A nanobody against flagellar FliJ, round by round

A lone tyrosine is the only aromatic side chain in a mostly helical site on the flagellar FliJ protein from Thermodesulfobacteriales, the target here. All structures and outcomes below come from computer prediction, and real binding may differ.

Target sequence: MKRPPRILKTLLSIRELREERARERLGLALSALKNATRDLEQISELQESLFSELSGRELSGKDLFLYGQGLEATFYERRRAEEKCQARKEEVENLRKELEKAHREKRVVERLYERLRRKYRHEEERNFFKEMDDLALMRGGRS

Starting nanobody: DVQLVESGGGLVQPGGSLRLSCAASESISSRRYSAWYRQGPGEQRELVAVIISAESIFYADSVKGRFTISRDNAKNMVYLLMSNLRPEDTAVYYCNRSSGSPWGQGTQVTVSS

Predicted structure:
Amino acid sequence: MKRPPRILKTLLSIRELREERARERLGLALSALKNATRDLEQISELQESLFSELSGRELSGKDLFLYGQGLEATFYERRRAEEKCQARKEEVENLRKELEKAHREKRVVERLYERLRRKYRHEEERNFFKEMDDLALMRGGRS
Amino acid sequence: DVQLVESGGGLVQPGGSLRLSCAASESISSRRYSAWYRQGPGEQRELVAVIISAESIFYADSVKGRFTISRDNAKNMVYLLMSNLRPEDTAVYYCNRSSGSPWGQGTQVTVSS
């Protein structure tokens, strides 16, 4: 009769820790992506505002130069923000895959541990009932 | 509501200098850029200066070389340093406009001798 090995329980604990760390890293990366996305939205809003002012106002040649320079800057800054967002998205995707892998590796050990634990409990139950039958036979034989 | 407090305006002689300040609430994380606008008597409000980053700063042609926009992210402050002021710079100055938000009270700058 074999109880589940102690080393298997230890391995499960290790796999649980790895999954927890992968989840934490993904959480940090998701927060970074959210911040980068907000930055991109804000520069896009400024760009749209500058376009709106160009089309909605009587502007001098000096004003057109200002808004033209502003629009050029927003194209530059938007490109930088888009690149940052893309890098954050790629990092999130990679960390999501790492979390999925850590979860699968944990599940393999977890299912094996539970299967062996069920076998052990069934064996213990069978031995308990066998002992109770033997004790009843011994008592009845004396009587 | 975002709270913006403009200050530093006043009466100054031609050629003088003033530093305008804009204090924003702790909730300015929804904005990346900072800007100053002004509105003279009977005129439309006009953009004066924009700072998006240390690398992206722009000025209206009428103030280029005389005005400097800056910000201190640690203090949530935006500044407009105005030098060599002229009577045509007389206006109410406003900072940081959020899309769709109402304008603040601004700070009056008057250049007169």
């Amino acid at each position: 009769m074999k109880r589940p090995p102690r080393i298997l329980k230890t391995l499960l604990s290790i796999r649980e820790l790895r999954e927890e760390r992968a989840r934490e890293r993904l959480g940090l990366a998701l927060s970074a992506l959210k911040n980068a996305t907000r930055d991109l939205e804000q520069i896009s809003e400024l760009q749209e505002s500058l376009f709106s002012e160009l089309s909605g106002r009587e502007l001098s040649g000096k004003d057109l130069f200002l808004y033209g320079q502003g629009l050029e800057a927003t194209f530059y800054e938007r490109r930088r923000a888009e690149e940052k967002c893309q890098a954050r998205k790629e990092e999130v995707e990679n960390l999501r895959k790492e979390l999925e892998k850590a979860h699968r590796e944990k599940r393999v050990v977890e299912r094996l541990y539970e299967r062996l634990r069920r076998k052990y409990r069934h064996e213990e139950e069978r031995n308990f009932f066998k002992e109770m039958d033997d004790l009843a036979l011994m008592r009845g034989g004396r009587s | 509501d975002v709270q913006l407090v403009e200050s530093g305006g006043g009466l100054v002689q031609p050629g003088g200098s003033l530093r305008l300040s804009c204090a924003a609430s702790e909730s300015i994380s929804s904005r990346r850029y900072s800007a100053w606008y002004r509105q003279g008597p009977g005129e439309q409000r006009e953009l004066v200066a924009v700072i998006i980053s240390a690398e992206s700063i722009f000025y209206a042609d009428s103030v280029k070389g005389r005005f400097t926009i800056s910000r201190d992210n640690a203090k949530n402050m935006v500044y407009l340093l105005m030098s060599n002021l002229r009577p045509e710079d007389t206006a109410v100055y406003y900072c940081n406009r959020s899309s769709g938000s109402p304008w603040g009270q601004g700070t009056q700058v008057t250049v007169s001798s």

Residues are numbered sequentially along each chain, without an antibody numbering scheme. Every round mutates the best nanobody so far, the incumbent, and is judged against it. The starting design has no reliable predicted pose on FliJ.

Do threonine in place of Tyr33, in the CDR1 loop, and asparagine in place of Ser99, in CDR3, compromise binding? Yes, predicted binding falls. Position 33 loses its aromatic ring, but neither design docks convincingly, so no contact explains the drop.

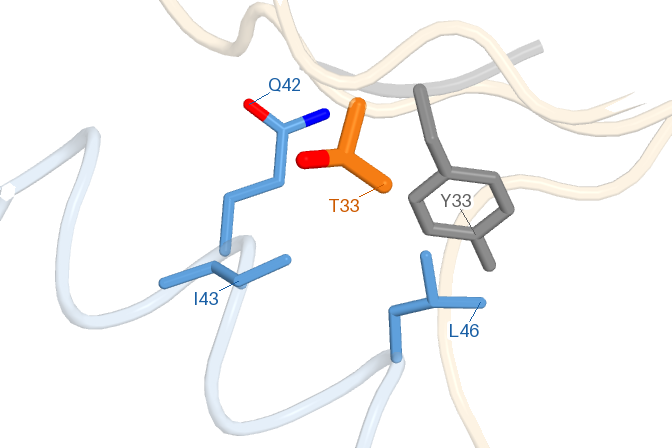
Threonine in place of Tyr33 with target Gln42, Ile43 and Leu46; close-ups show old side chains gray, new ones orange and target residues blue. Here and below, any dashes link polar atoms that lie close in one sampled model; the description keeps to bonds found in a majority of the models.

Should we expect a boost from asparagine in place of Ser53 and lysine in place of Ser56, both in CDR2? No, expect a decline. Larger polar side chains and an added positive charge leave the pose uncertain.

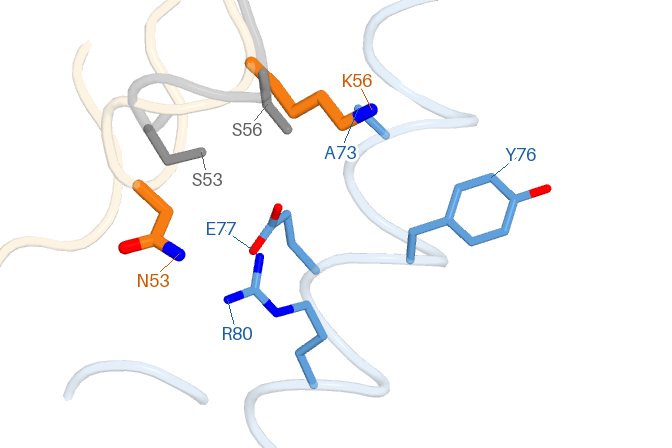
Asparagine 53 and lysine 56 with target Ala73, Tyr76, Glu77 and Arg80.

Are phenylalanine in place of Tyr33 and aspartate in place of Ser56 bad news? Yes, modelled binding suffers. One removes a hydroxyl and the other adds negative charge, without settling the nanobody.

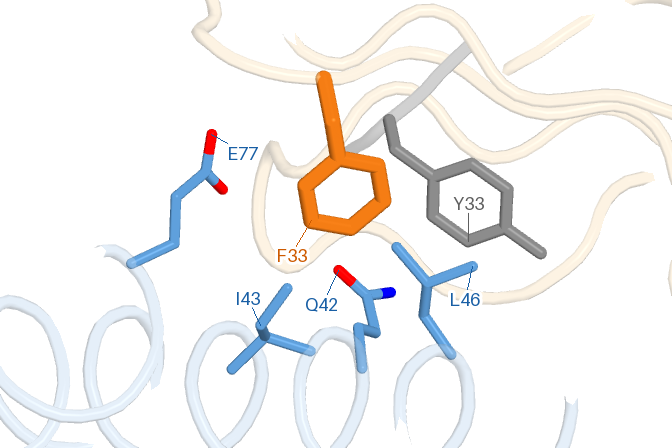
Phenylalanine in place of Tyr33 with target Gln42, Ile43, Leu46 and Glu77.

Is binding compromised by alanine in place of Ser53, tyrosine in place of Phe58 and leucine in place of Tyr59, all in CDR2? It is predicted to be. No dependable interface shows which mutation matters.

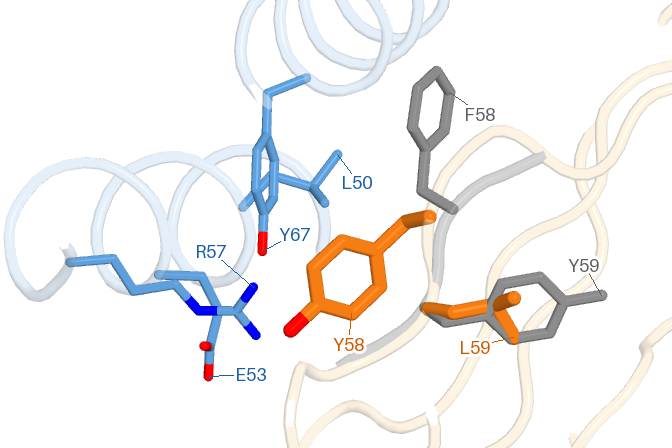
Tyrosine 58 and leucine 59 with target Leu50, Glu53, Arg57 and Tyr67, the old binder overlaid on the new pose.

Might phenylalanine in place of Tyr59 and aspartate in place of Ser99 boost binding? No, a decline is expected. The ring loses its hydroxyl, CDR3 gains an acid, and placement stays doubtful.

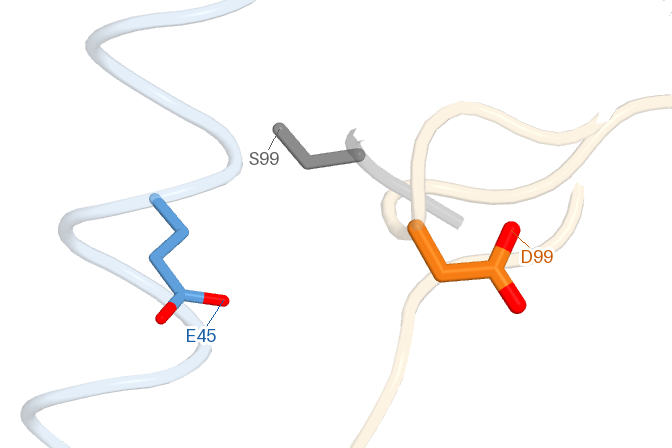
Aspartate in place of Ser99 with target Glu45.

Do isoleucine in place of Ser53 and tyrosine in place of Ser99 spell trouble? Yes, computed binding weakens. Both offer more surface to bury, yet no trustworthy pose emerges.

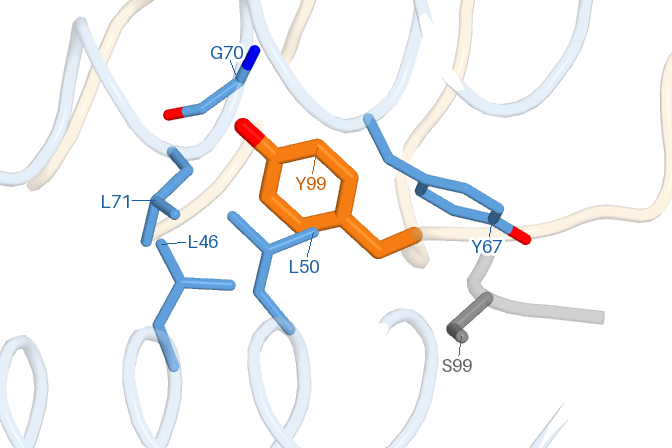
Tyrosine 99 with target Leu46, Leu50, Tyr67, Gly70 and Leu71, the old binder overlaid on the new pose.

Will lysine in place of Arg31, in CDR1, and tyrosine in place of Ser53 compromise binding? The prediction says yes. The charge is kept and a ring added, with the docking still unresolved.

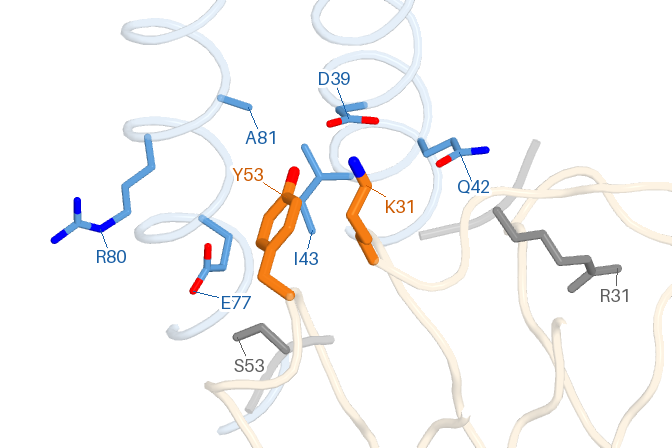
Lysine 31 and tyrosine 53 with target Asp39, Gln42, Ile43, Glu77, Arg80 and Ala81.

Can we expect a gain from tyrosine in place of CDR2's Ile52, valine in place of Tyr59 and glycine in place of Ser99? No, expect a loss. Bulk shifts within CDR2 and CDR3 can flex more, but there are no reliable contacts to interpret.

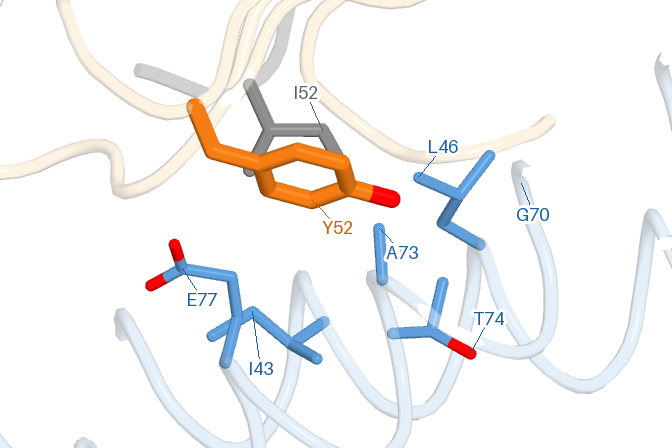
Tyrosine in place of Ile52 with target Ile43, Leu46, Gly70, Ala73, Thr74 and Glu77.

Are isoleucine in place of Arg31, glutamate in place of Tyr33 and lysine in place of CDR3's Arg97 bad news? Yes, predicted binding drops. CDR1 becomes more negative, a plausible handicap against an acid-rich site, though the pose is too uncertain to say.

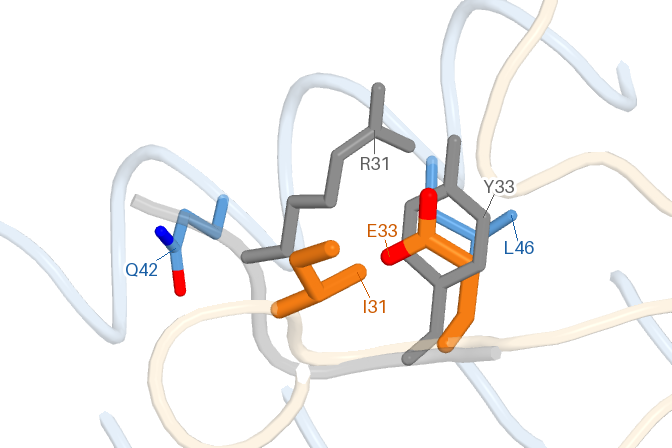
Isoleucine 31 and glutamate 33 with target Gln42 and Leu46.

Does binding suffer with asparagine in place of both Ser29 and Arg31 in CDR1, plus tyrosine in place of Phe58? In the model, it does. These side chains can all form hydrogen bonds, but no convincing interface appears.

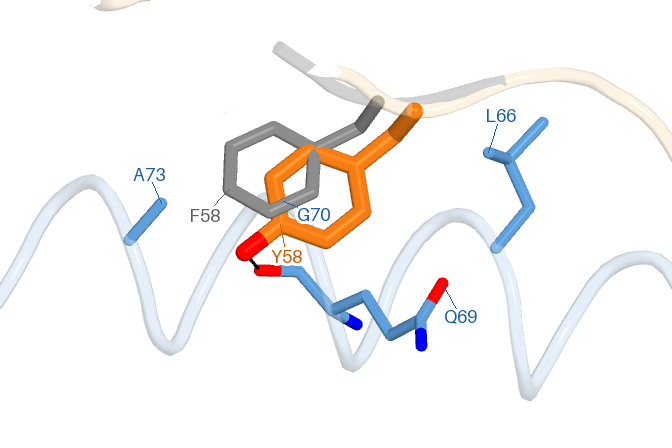
Tyrosine in place of Phe58 with target Leu66, Gln69, Gly70 and Ala73.

Should tyrosine in place of Ile52 and arginine in place of Ser99 bring a boost? No, a decline is predicted. Both are bulkier, and again there is no firm pose to explain it. The starting design remains the incumbent.

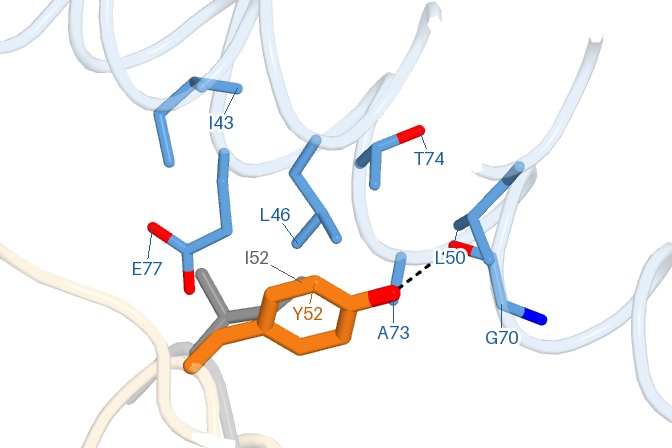
Tyrosine in place of Ile52 with target Ile43, Leu46, Leu50, Gly70, Ala73, Thr74 and Glu77.

Are valine in place of Tyr33 and lysine in place of Arg97 bad news? No, good news: predicted binding rises sharply, and this becomes the incumbent. A credible pose now appears. Val33 rests against the target's Gln42, Ile43 and Leu46, a largely greasy patch that suits a nonpolar side chain. Lys97 hydrogen-bonds through its backbone to the target's Ser49, which does not explain a preference for lysine. Neither mutation can claim sole credit, and Lys97 was not enough alongside Ile31 and Glu33.

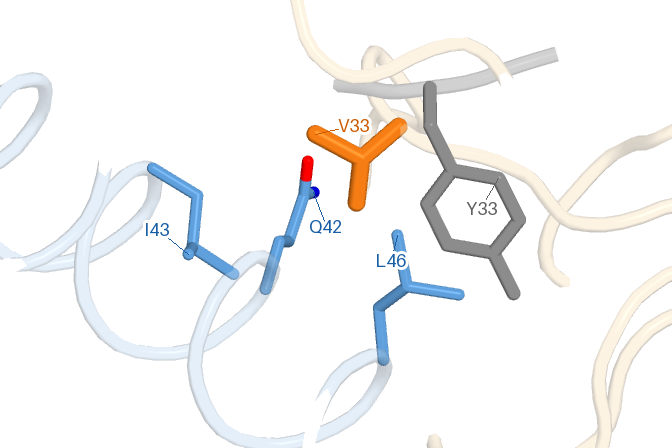
Valine in place of Tyr33 with target Gln42, Ile43 and Leu46.

Do tryptophan in place of Arg31, asparagine in place of Tyr59 and arginine in place of Lys97 compromise binding? Yes, severely, by prediction, and the incumbent stays. Previously Arg31 only grazed the target's Gln42 and Glu45, Tyr59 brushed its Leu66, and Lys97 bonded to its Ser49. Now the pose itself is unreliable. Returning to Arg97 is a suspect, but so is the bulky tryptophan, and the asparagine cannot be excluded.

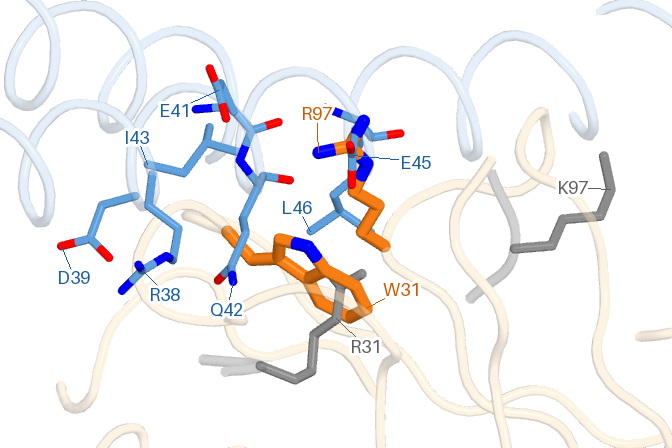
Tryptophan 31 and arginine 97 with target Arg38, Asp39, Glu41, Gln42, Ile43, Glu45 and Leu46, the variant overlaid on the earlier pose.

Should we expect a boost from tyrosine in place of Val33 and valine in place of Ile52? Yes, a boost is predicted, and both are carried forward. Tyr33 keeps valine's contacts with the target's Gln42, Ile43 and Leu46, and also reaches its Asp39 and Glu77, packing against and hydrogen-bonding to both. Val52 retains isoleucine's contacts with the target's Ala73, Thr74 and Glu77 but gives up Leu46.

The smaller residue may make room for the ring, whose hydroxyl suits the acids. Since the starting design also had Tyr33, its value seems to depend on its company, here Val52 and Lys97.

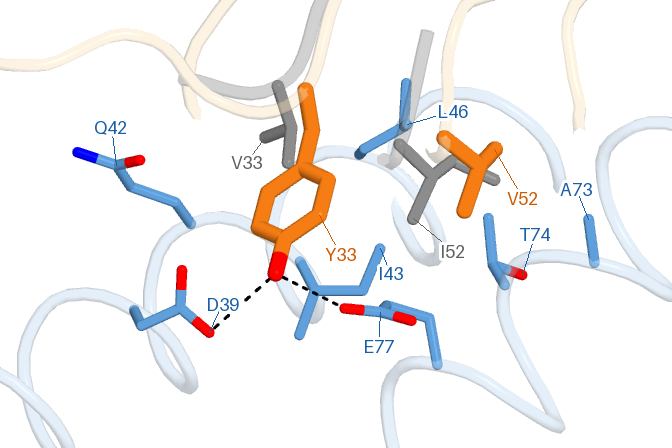
Tyrosine 33 and valine 52 with target Asp39, Gln42, Ile43, Leu46, Ala73, Thr74 and Glu77.

Is there bad news in asparagine in place of CDR1's Ser30, serine in place of Arg31 and threonine in place of Ser99? No, modelled binding rises, and this is the new incumbent. Asn30 preserves a backbone hydrogen bond to the target's Gln42, and Ser31 nestles against that glutamine where arginine hardly met it. Ser99 lay against the target's Glu48, whereas Thr99 hydrogen-bonds to the backbone of Glu48 and Ser49.

Salt bridges also appear between the nanobody's Arg32 and the target's Glu77, and between the nanobody's Asp61 and the target's Lys62. The compact polar residues may allow a closer fit, though their contributions cannot be separated.

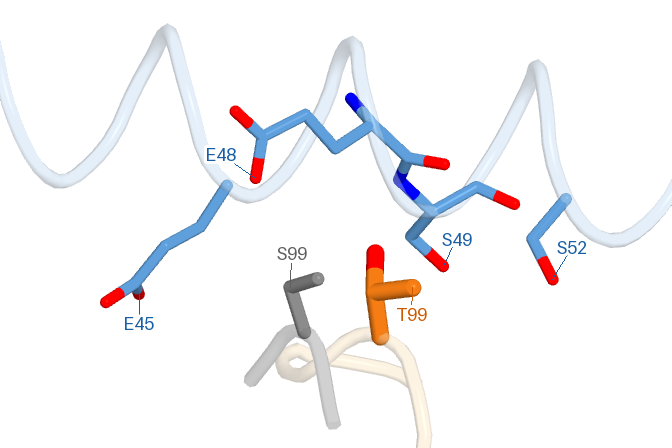
Threonine in place of Ser99 with target Glu45, Glu48, Ser49 and Ser52.

Do threonine in place of Tyr33 and isoleucine in place of Phe58 compromise binding? Yes, the predicted loss is large, and both are discarded. Tyr33 bonded to the target's Asp39 and Glu77 and packed on its Gln42 and Ile43, while Thr33 holds no lasting contact. Phe58 covered the target's Gln69, Gly70 and Ala73, but Ile58 reaches only Gln69. Small glycine and alanine probably leave a flat surface that suits a ring.

The nanobody's Asn30 and Ser31 also lose the target's Gln42, and its Arg32 loses a salt bridge to Asp39. Its Ser34 and Val50 gain contact with the target's Leu46, and its Arg45 pairs with Glu53, apparently without making up the loss.

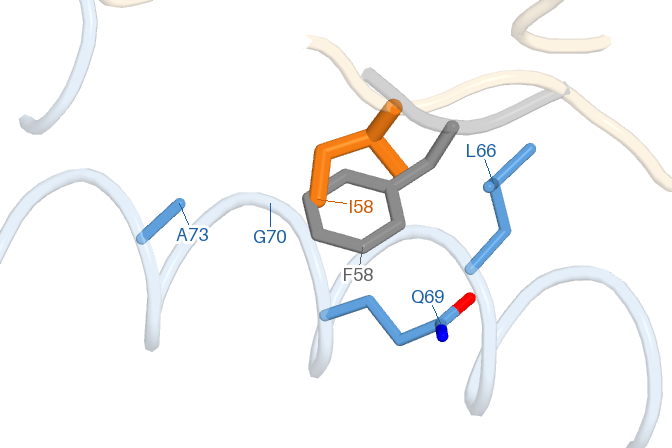
Isoleucine in place of Phe58 with target Leu66, Gln69, Gly70 and Ala73.

The best design overall carries Asn30, Ser31, Val52, Lys97 and Thr99, with the original Tyr33 restored. It has a confidently modelled interface and is predicted to bind far better than the start.

Final nanobody: DVQLVESGGGLVQPGGSLRLSCAASESISNSRYSAWYRQGPGEQRELVAVIVSAESIFYADSVKGRFTISRDNAKNMVYLLMSNLRPEDTAVYYCNKSTGSPWGQGTQVTVSS

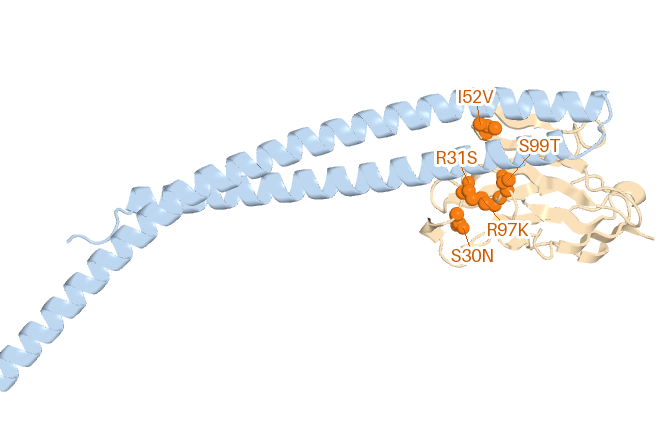
The final complex, target pale blue and binder pale orange, with side chains that differ from the start as orange spheres.

What does this target want? The predictions favor a binder that meets the target's Asp39 and Glu77 with a positive Arg32 and a hydrogen-bonding Tyr33, whose ring also covers Gln42 and Ile43. They favor compact polar residues at binder positions 30 and 31 against Gln42, and threonine at 99 against the backbone of Glu48 and Ser49. Nonpolar Val52 and aromatic Phe58 share the target surface around Ala73.

The framework takes part too. Leu47 packs on the target's Leu50, Leu66 and the lone tyrosine, Tyr67. Tyr37 and Trp103 lie against the target's Glu53, and Asp61 pairs with its Lys62. The nanobody's Glu46 sits near the target's Asp63, a possible repulsion left untested.

The predictions also favor keeping Lys97, which is present in every confidently posed design but was never tested alone. They argue against replacing both rings at 33 and 58 with smaller side chains, and against combining Trp31, Asn59 and Arg97. Because every round changes several residues, these preferences are firmest as combinations.